# Residue changes in a minibinder against an XRE family transcriptional regulator

The target was an XRE family transcriptional regulator from unclassified Wolbachia.

Target sequence: MEKTIIANGNNVKTEMLSIVRNIIKANGWTQKKAADVLKIDQPKVSAIVNLKTKGFSLDRIFMFLSLLGYEVEITVKKANELHVVG

Starting binder sequence: GPPAKVSLSDFPITFTVRPARGKPLTTRAEVRAAILRQIYSIARALPLSPAEKRAFIELMKLYEDVPDGGEDDDAADDAEALARRLLRRLQ

Here is the predicted structure of the unmutated complex.
Amino acid sequence: MEKTIIANGNNVKTEMLSIVRNIIKANGWTQKKAADVLKIDQPKVSAIVNLKTKGFSLDRIFMFLSLLGYEVEITVKKANELHVVG
Amino acid sequence: GPPAKVSLSDFPITFTVRPARGKPLTTRAEVRAAILRQIYSIARALPLSPAEKRAFIELMKLYEDVPDGGEDDDAADDAEALARRLLRRLQ
Repeated sequence: MEKTIIANGNNVKTEMLSIVRNIIKANGWTQKKAADVLKIDQPKVSAIVNLKTKGFSLDRIFMFLSLLGYEVEITVKKANELHVVG
Repeated sequence: GPPAKVSLSDFPITFTVRPARGKPLTTRAEVRAAILRQIYSIARALPLSPAEKRAFIELMKLYEDVPDGGEDDDAADDAEALARRLLRRLQ
């Protein structure tokens, strides 16, 4: 599976956390098993399943994806030509 | 005349999630280092004006949040420190 997220304000953490949630659900893990795999406690797993992004730093979400066997690549492109006024 | 307006739409940041080819990163330090390397590579590759450098740093702050309570309460500080180091290197 490969998924690209274009950052648009504050959507990145929600989108990346939903990928983690979907992997948990696809594997059929209990919250206890998911907690063991992600090396967190069960309340944190519940927060992931409910997409509660507050309290999760971006680097921690990257770590969850890495523990699940995924990597994240960050890219930046200049989308528009600059406008000259004068 | 005044410099051209710089907006976040001029610097679309994308995140691509794909299966890892190698050994997974299992520590916060390894993950932070990988993020820093990518951020640094991006900053070096862009021909940025001073206004664009400020916009890039504000973009990086959008991906920080309040720490996830008690356990990792310095994670936001780490990302801000990384962004500030990038700014010094670009000057």

All structures and binding effects described here were computed; none was measured.

## The loop after helix 2, and the ends of helix 2 and the N-terminal loop

The first design, made from the starting binder as the reference, carried V to I at position 66, in the loop just after the binder's second helix. The variant was predicted to associate with the target about as readily as the reference, which was kept. V66 had made no steady contact with the target, whereas I66 lay against the target's L58 and D59. Elsewhere, the binder's I13 lost its contact with the target's V76. The extra methylene added nonpolar surface, but probably too near the edge of the interface to matter much.

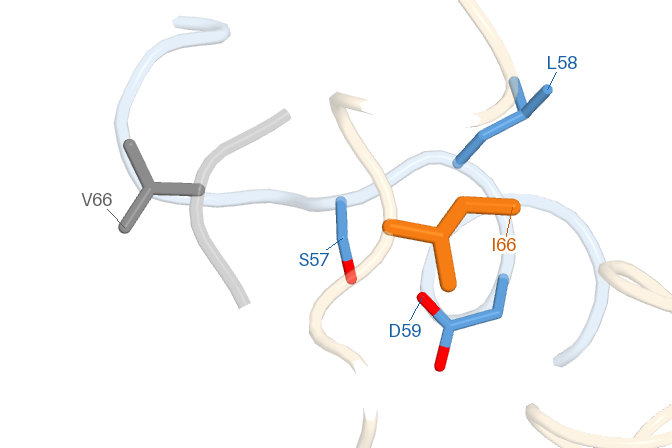
Close-up of the V66I variant near the target's S57, L58 and D59, with the old side chain in gray, the new one in orange and the target's residues in blue. Only one of the repeated predictions is pictured each time, with dashes for its possible hydrogen bonds; some don't hold up in repeat predictions, and the text doesn't count them.

The next design combined K to I at position 5, in the N-terminal loop, with E to F at position 64, near the end of helix 2. According to the prediction, the pair made the binder far better at holding the target, and it became the reference. Neither K5 nor I5 made a steady contact. E64 had made none either, but F64 settled against the target's L58 and I74. An aromatic ring suits such nonpolar neighbors better than a carboxylate does, which may explain the gain, although the two mutations were not separated here. The binder's D65 lost a salt bridge with the target's K13 in the process.

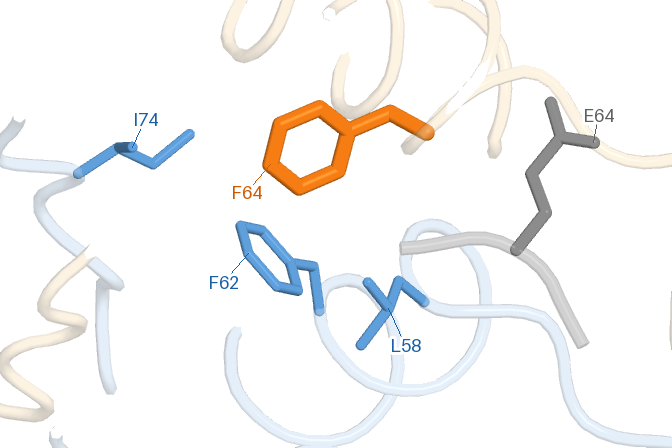
Close-up of the E64F mutation beside the target's L58, F62 and I74.

## The middle of the first strand

The next design changed F to Y at position 15, in the binder's first strand. Scored against the target, this variant showed a predicted loss in affinity, and the reference stood. F15 had been buried among the target's V12, M16, F62, V72 and I74, with its backbone hydrogen-bonded to the backbone of I5. Y15 kept all of this and also touched the target's A7. The likeliest cost was the added hydroxyl, a polar group in largely nonpolar surroundings. The binder's F64 also lost its contacts with the target's L58 and I74.

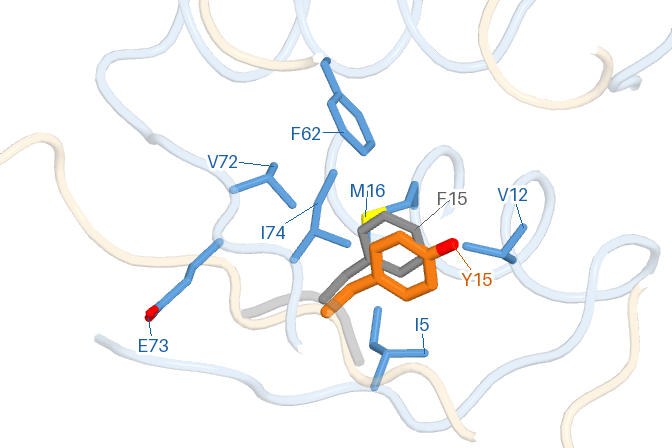
Close-up of the F15Y mutation among the target's I5, V12, M16, F62, V72, E73 and I74.

## The face of the first helix

The next design carried I to L at position 35, in the binder's first helix. The binding of this variant was predicted to be weaker than that of the reference, which was retained. I35 had rested against the target's D59 and F62; L35 kept F62 but lost D59. The two side chains are equal in size and equally nonpolar, so the difference probably lay in shape, with the branch of L placed one carbon farther from the backbone.

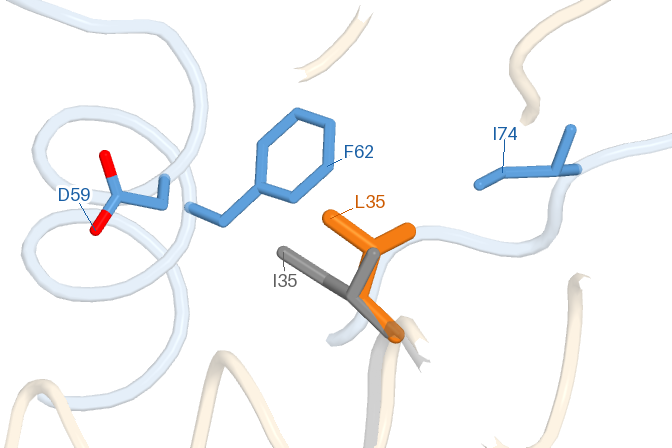
Close-up of the I35L mutation beside the target's D59, F62 and I74.

The same position was then changed from I to A, together with D to N at position 72, in a loop farther along the binder. The double variant was predicted to associate with the target less readily than the reference, and it was not carried forward. A35 came only loosely near the target's F62 and I74, where I35 had packed against D59 and F62. Neither D72 nor N72 made a steady contact. The small methyl group of A probably left nonpolar surface uncovered, but this design alone could not assign the loss to one mutation.

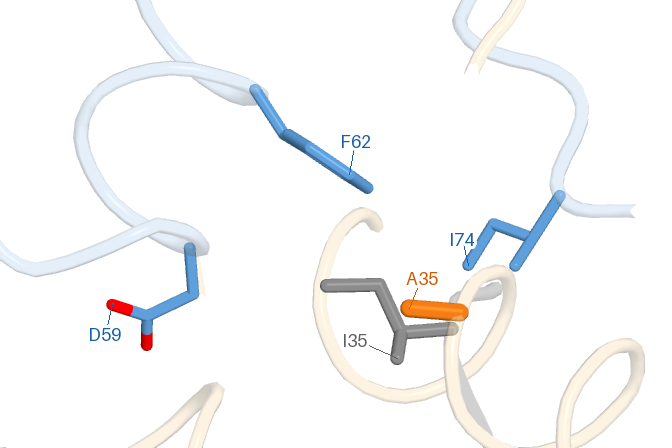
Close-up of the I35A mutation beside the target's D59, F62 and I74.

One turn earlier in the same helix, the next design placed Y in place of V at position 31. According to the prediction, this made the binder far worse at holding the target, so the reference did not change. V31 had packed against the target's F62 and M63. Y31 kept both, added S66, and gained a side-chain hydrogen bond to the backbone of the target's V72. The contacts therefore did not explain the result. One possibility is that the much larger side chain fitted only at a cost that a list of contacts does not show.

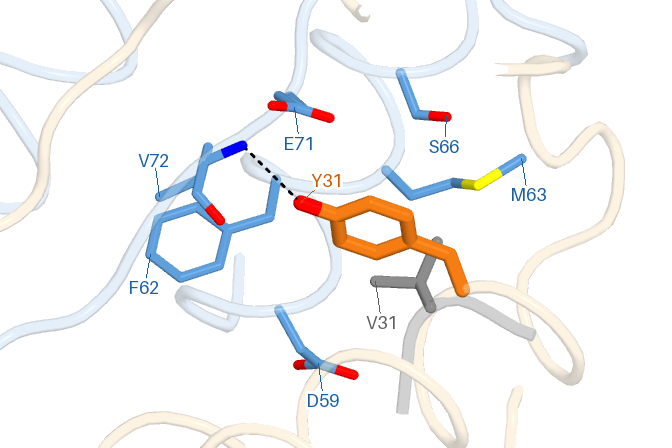
Close-up of the V31Y mutation near the target's F62, M63, S66 and V72.

## The start of the strand, and the end of helix 2

Attention moved to the beginning of the first strand, with F to M at position 11. Scored against the target, the variant showed about no predicted change in affinity, and the reference was kept. F11 had packed against the target's V76 and the carbon chain of K78, while M11 made only slight contact with K77 and A79. Both side chains are large and nonpolar, which may be all that this spot asks for.

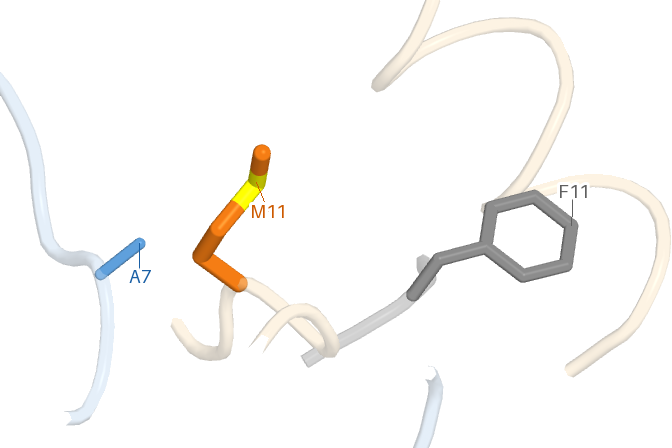
Close-up of the F11M mutation near the target's A7.

The next design changed D to M at position 65, the last part of helix 2. The binding of this variant was predicted to be stronger than that of the reference, and it became the new reference. D65 had made no steady contact in the reference; M65 lay against the target's D59. Replacing an acid with a neutral side chain next to the target's own acid probably removed an unfavorable pairing of like charges.

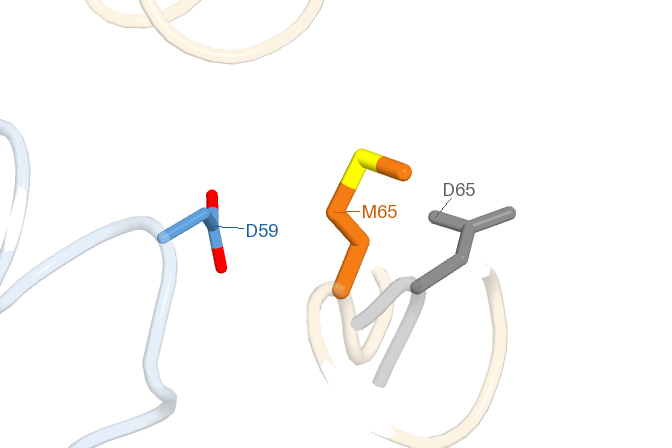
Close-up of the D65M mutation beside the target's D59.

## The strand again, from its middle to its outer end

Position 15 was tested again, this time with F to D. The variant was predicted to associate with the target far less readily than the reference, which stayed in place. F15 still filled the pocket formed by the target's V12, M16, F62, V72 and I74. With D15, the prediction did not settle on a reliable placement, so no contacts could be read for it. A short, charged side chain is poorly suited to nonpolar surroundings, which is the probable reason for the loss.

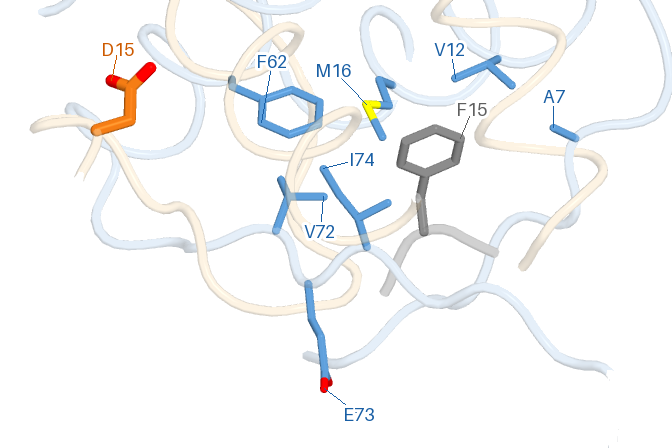
Close-up of the F15D mutation placed among the target's A7, V12, M16, F62, V72, E73 and I74.

At the far end of the strand, the next design joined P to K at position 19 with R to K at position 21, in the loop that follows. According to the prediction, the pair made the binder neither clearly better nor clearly worse at holding the target, and the reference was unchanged. P19 and K19 both packed against the target's Y70. R21 had formed a salt bridge with the target's E71, while K21 only grazed that residue. The positive charge was preserved at position 21, which may be why so little changed.

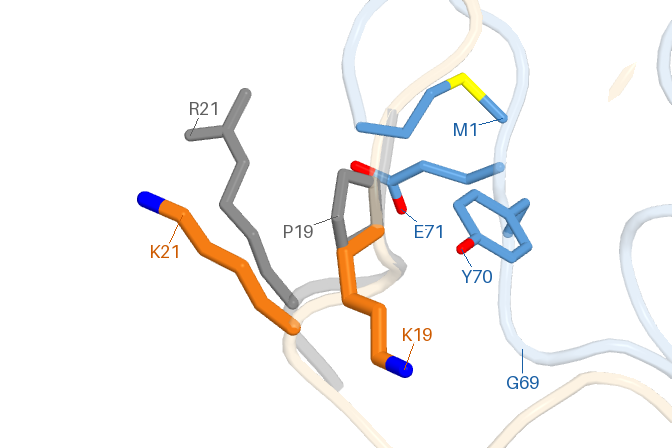
Close-up of the P19K and R21K mutations near the target's M1, G69, Y70 and E71.

## The aromatic end of helix 2

The next design combined Y to F at position 63 with F to W at position 64. Scored against the target, it showed a predicted loss in affinity, and the reference remained. Y63 had packed against the target's L58, which F63 barely reached. F64 had packed against L58, F62 and I74, with backbone hydrogen bonds to the backbones of L58 and D59. W64 kept L58, F62 and the D59 bond but lost I74 and the L58 bond. The bulk of W may have been too great for this site, though the effect of Y63F could not be separated from it.

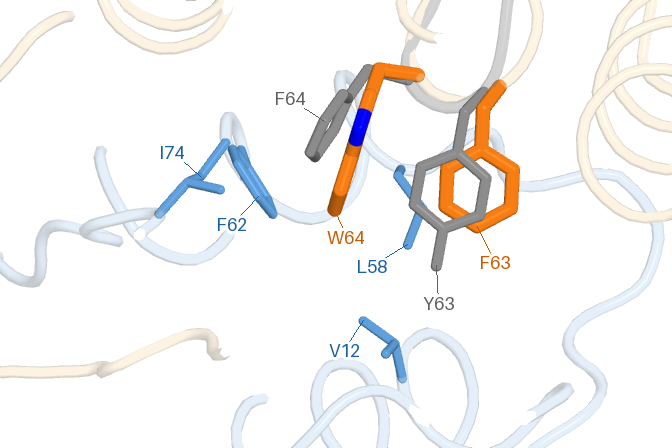
Close-up of the Y63F and F64W mutations near the target's V12, L58, F62 and I74.

Position 64 was next changed alone, from F to E. The binding of this variant was predicted to be weaker than that of the reference, which was kept. E64 made no steady contact, so F64's packing against the target's L58, F62 and I74 was lost along with its backbone bonds. The binder also shifted on the target, and the backbone of L25 lost its hydrogen bond to S66. A charged side chain probably suited this nonpolar patch poorly. With I5 still present, the result also supported a real contribution from F64 to the earlier gain of the K5I and E64F pair.

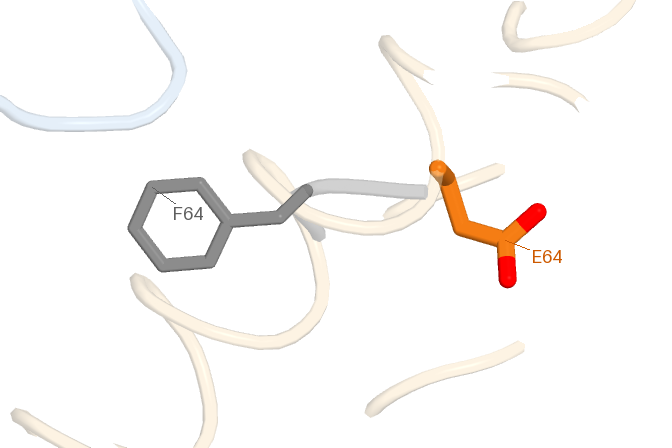
Close-up of the F64E mutation, with no target residue near enough to be drawn.

## The charged edge of helix 1, and helix 3

The next design paired R to K at position 28, in helix 1, with R to Y at position 84, in helix 3. The variant was predicted to associate with the target far less readily than the reference, which was not replaced. R28 had formed a salt bridge with the target's D59 and a hydrogen bond to S57, and had packed against R60 and M63. K28 kept the salt bridge but lost the other contacts. R84 had hydrogen-bonded to the target's N10, and Y84 made no steady contact. The binder shifted as well. Fewer polar contacts may account for the loss, but the two mutations could not be told apart.

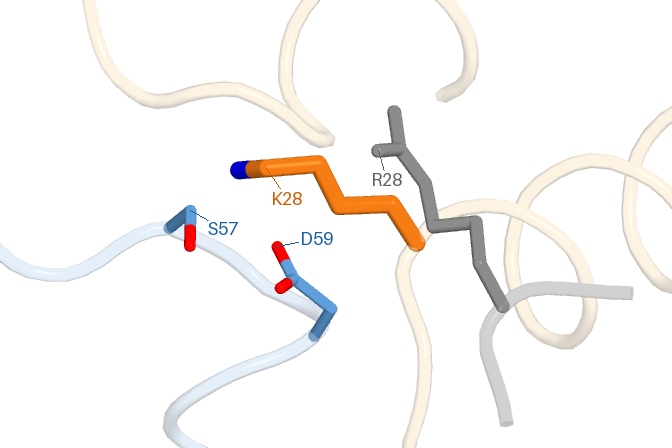
Close-up of the R28K mutation near the target's S57 and D59.

## The loops at positions 66 and 72

Position 66 was revisited with V to M. According to the prediction, this made the binder about as good as the reference at holding the target, and nothing was carried forward. V66 had only brushed the target's S57 and D59, and M66 only brushed S57. With so little contact on either side of the change, a small effect was unsurprising, as it had been for I at the same position.

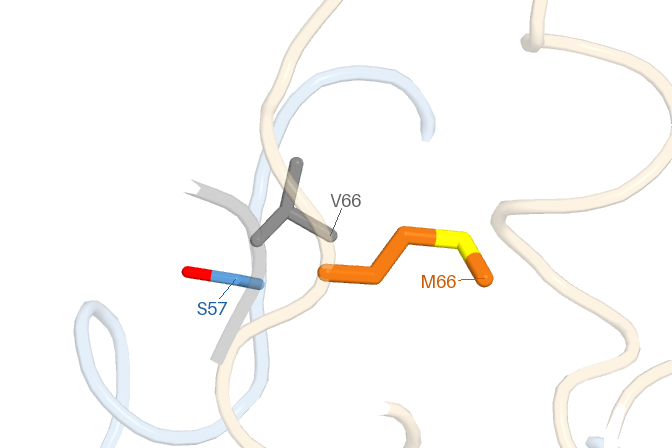
Close-up of the V66M mutation near the target's S57.

The next design isolated D to N at position 72. Scored against the target, it showed about no predicted change in affinity, and the reference stood. Neither side chain made a steady contact, so removing the charge probably cost little. Because this mutation was nearly neutral alone, the loss seen earlier for I35A with D72N more likely came from A35, with the caution that the reference had changed in between.

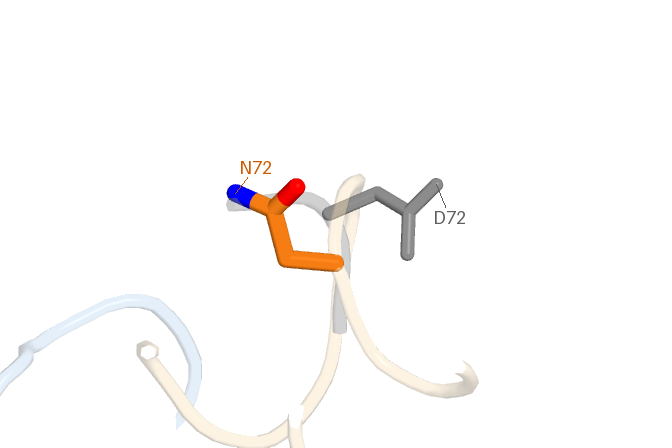
Close-up of the D72N mutation, with no target residue near enough to be drawn.

## The edge of the strand near the target's lysines

The next design changed P to D at position 12, early in the first strand. The binding of this variant was predicted to be stronger than that of the reference, and it became the new reference. Both residues kept a backbone hydrogen bond with the backbone of the target's K77, and D12 also packed against A79. Nearby, the binder's D10, L46 and P47 gained contacts with A79, K77 and K78. A negative charge near two lysines may have helped, although no salt bridge from D12 was seen.

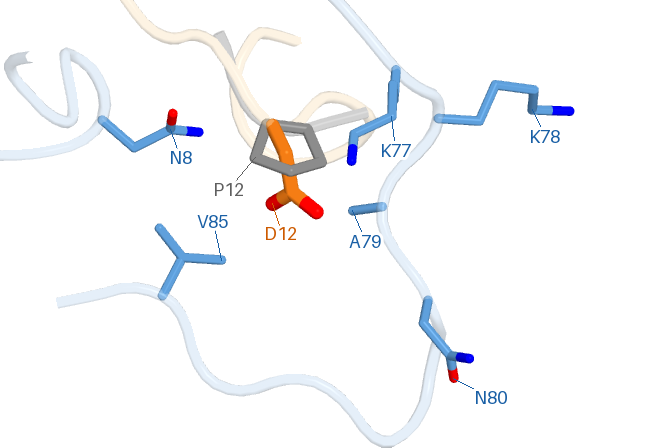
Close-up of the P12D mutation near the target's N8, K77, K78, A79, N80 and V85.

## The complete complex

The best design overall was this last reference, which combined K5I, E64F, D65M and P12D. It was predicted to bind far better than the starting binder.

Final binder sequence: GPPAIVSLSDFDITFTVRPARGKPLTTRAEVRAAILRQIYSIARALPLSPAEKRAFIELMKLYFMVPDGGEDDDAADDAEALARRLLRRLQ

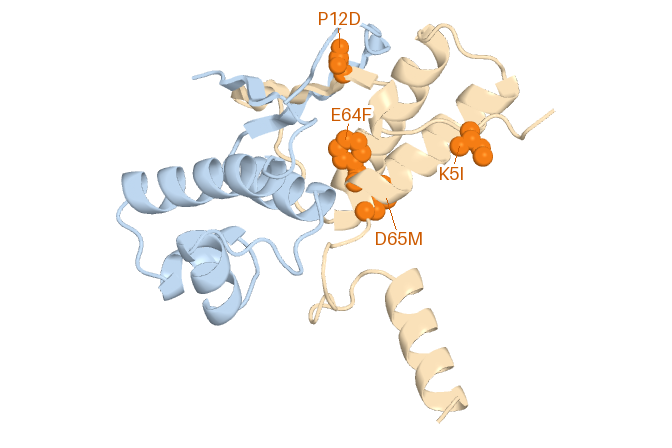
The whole final complex, with the target in pale blue, the binder in pale orange and the side chains that differ from the start shown as orange spheres.

## What this target wants from a binder

The predictions favored a nonpolar core. Position 15 needed F: a hydroxyl was costly and an acid far more so. Position 64 also favored F over E, and probably over W, although W was tested only alongside Y63F. On helix 1, position 35 favored I over L and, with some doubt from the pairing, over A, while position 31 favored the compact V over Y.

Around this core, charge had to match its surroundings. Near the target's D59, the predictions favored M over D at position 65. They also favored keeping R at positions 28 and 84 as a pair, without showing which mattered more. Beside the target's K77 and K78, D was favored over P at position 12.

Other positions were more forgiving. I, V and M were nearly equivalent at 66, as were F and M at 11, D and N at 72, and the original and lysine pairs at 19 and 21. The value of I at position 5 remained unresolved, since it was never tested alone. Overall, the predictions advised against placing charge in the nonpolar pocket, adding bulk where V31 sits, or trusting a longer list of contacts to mean tighter binding.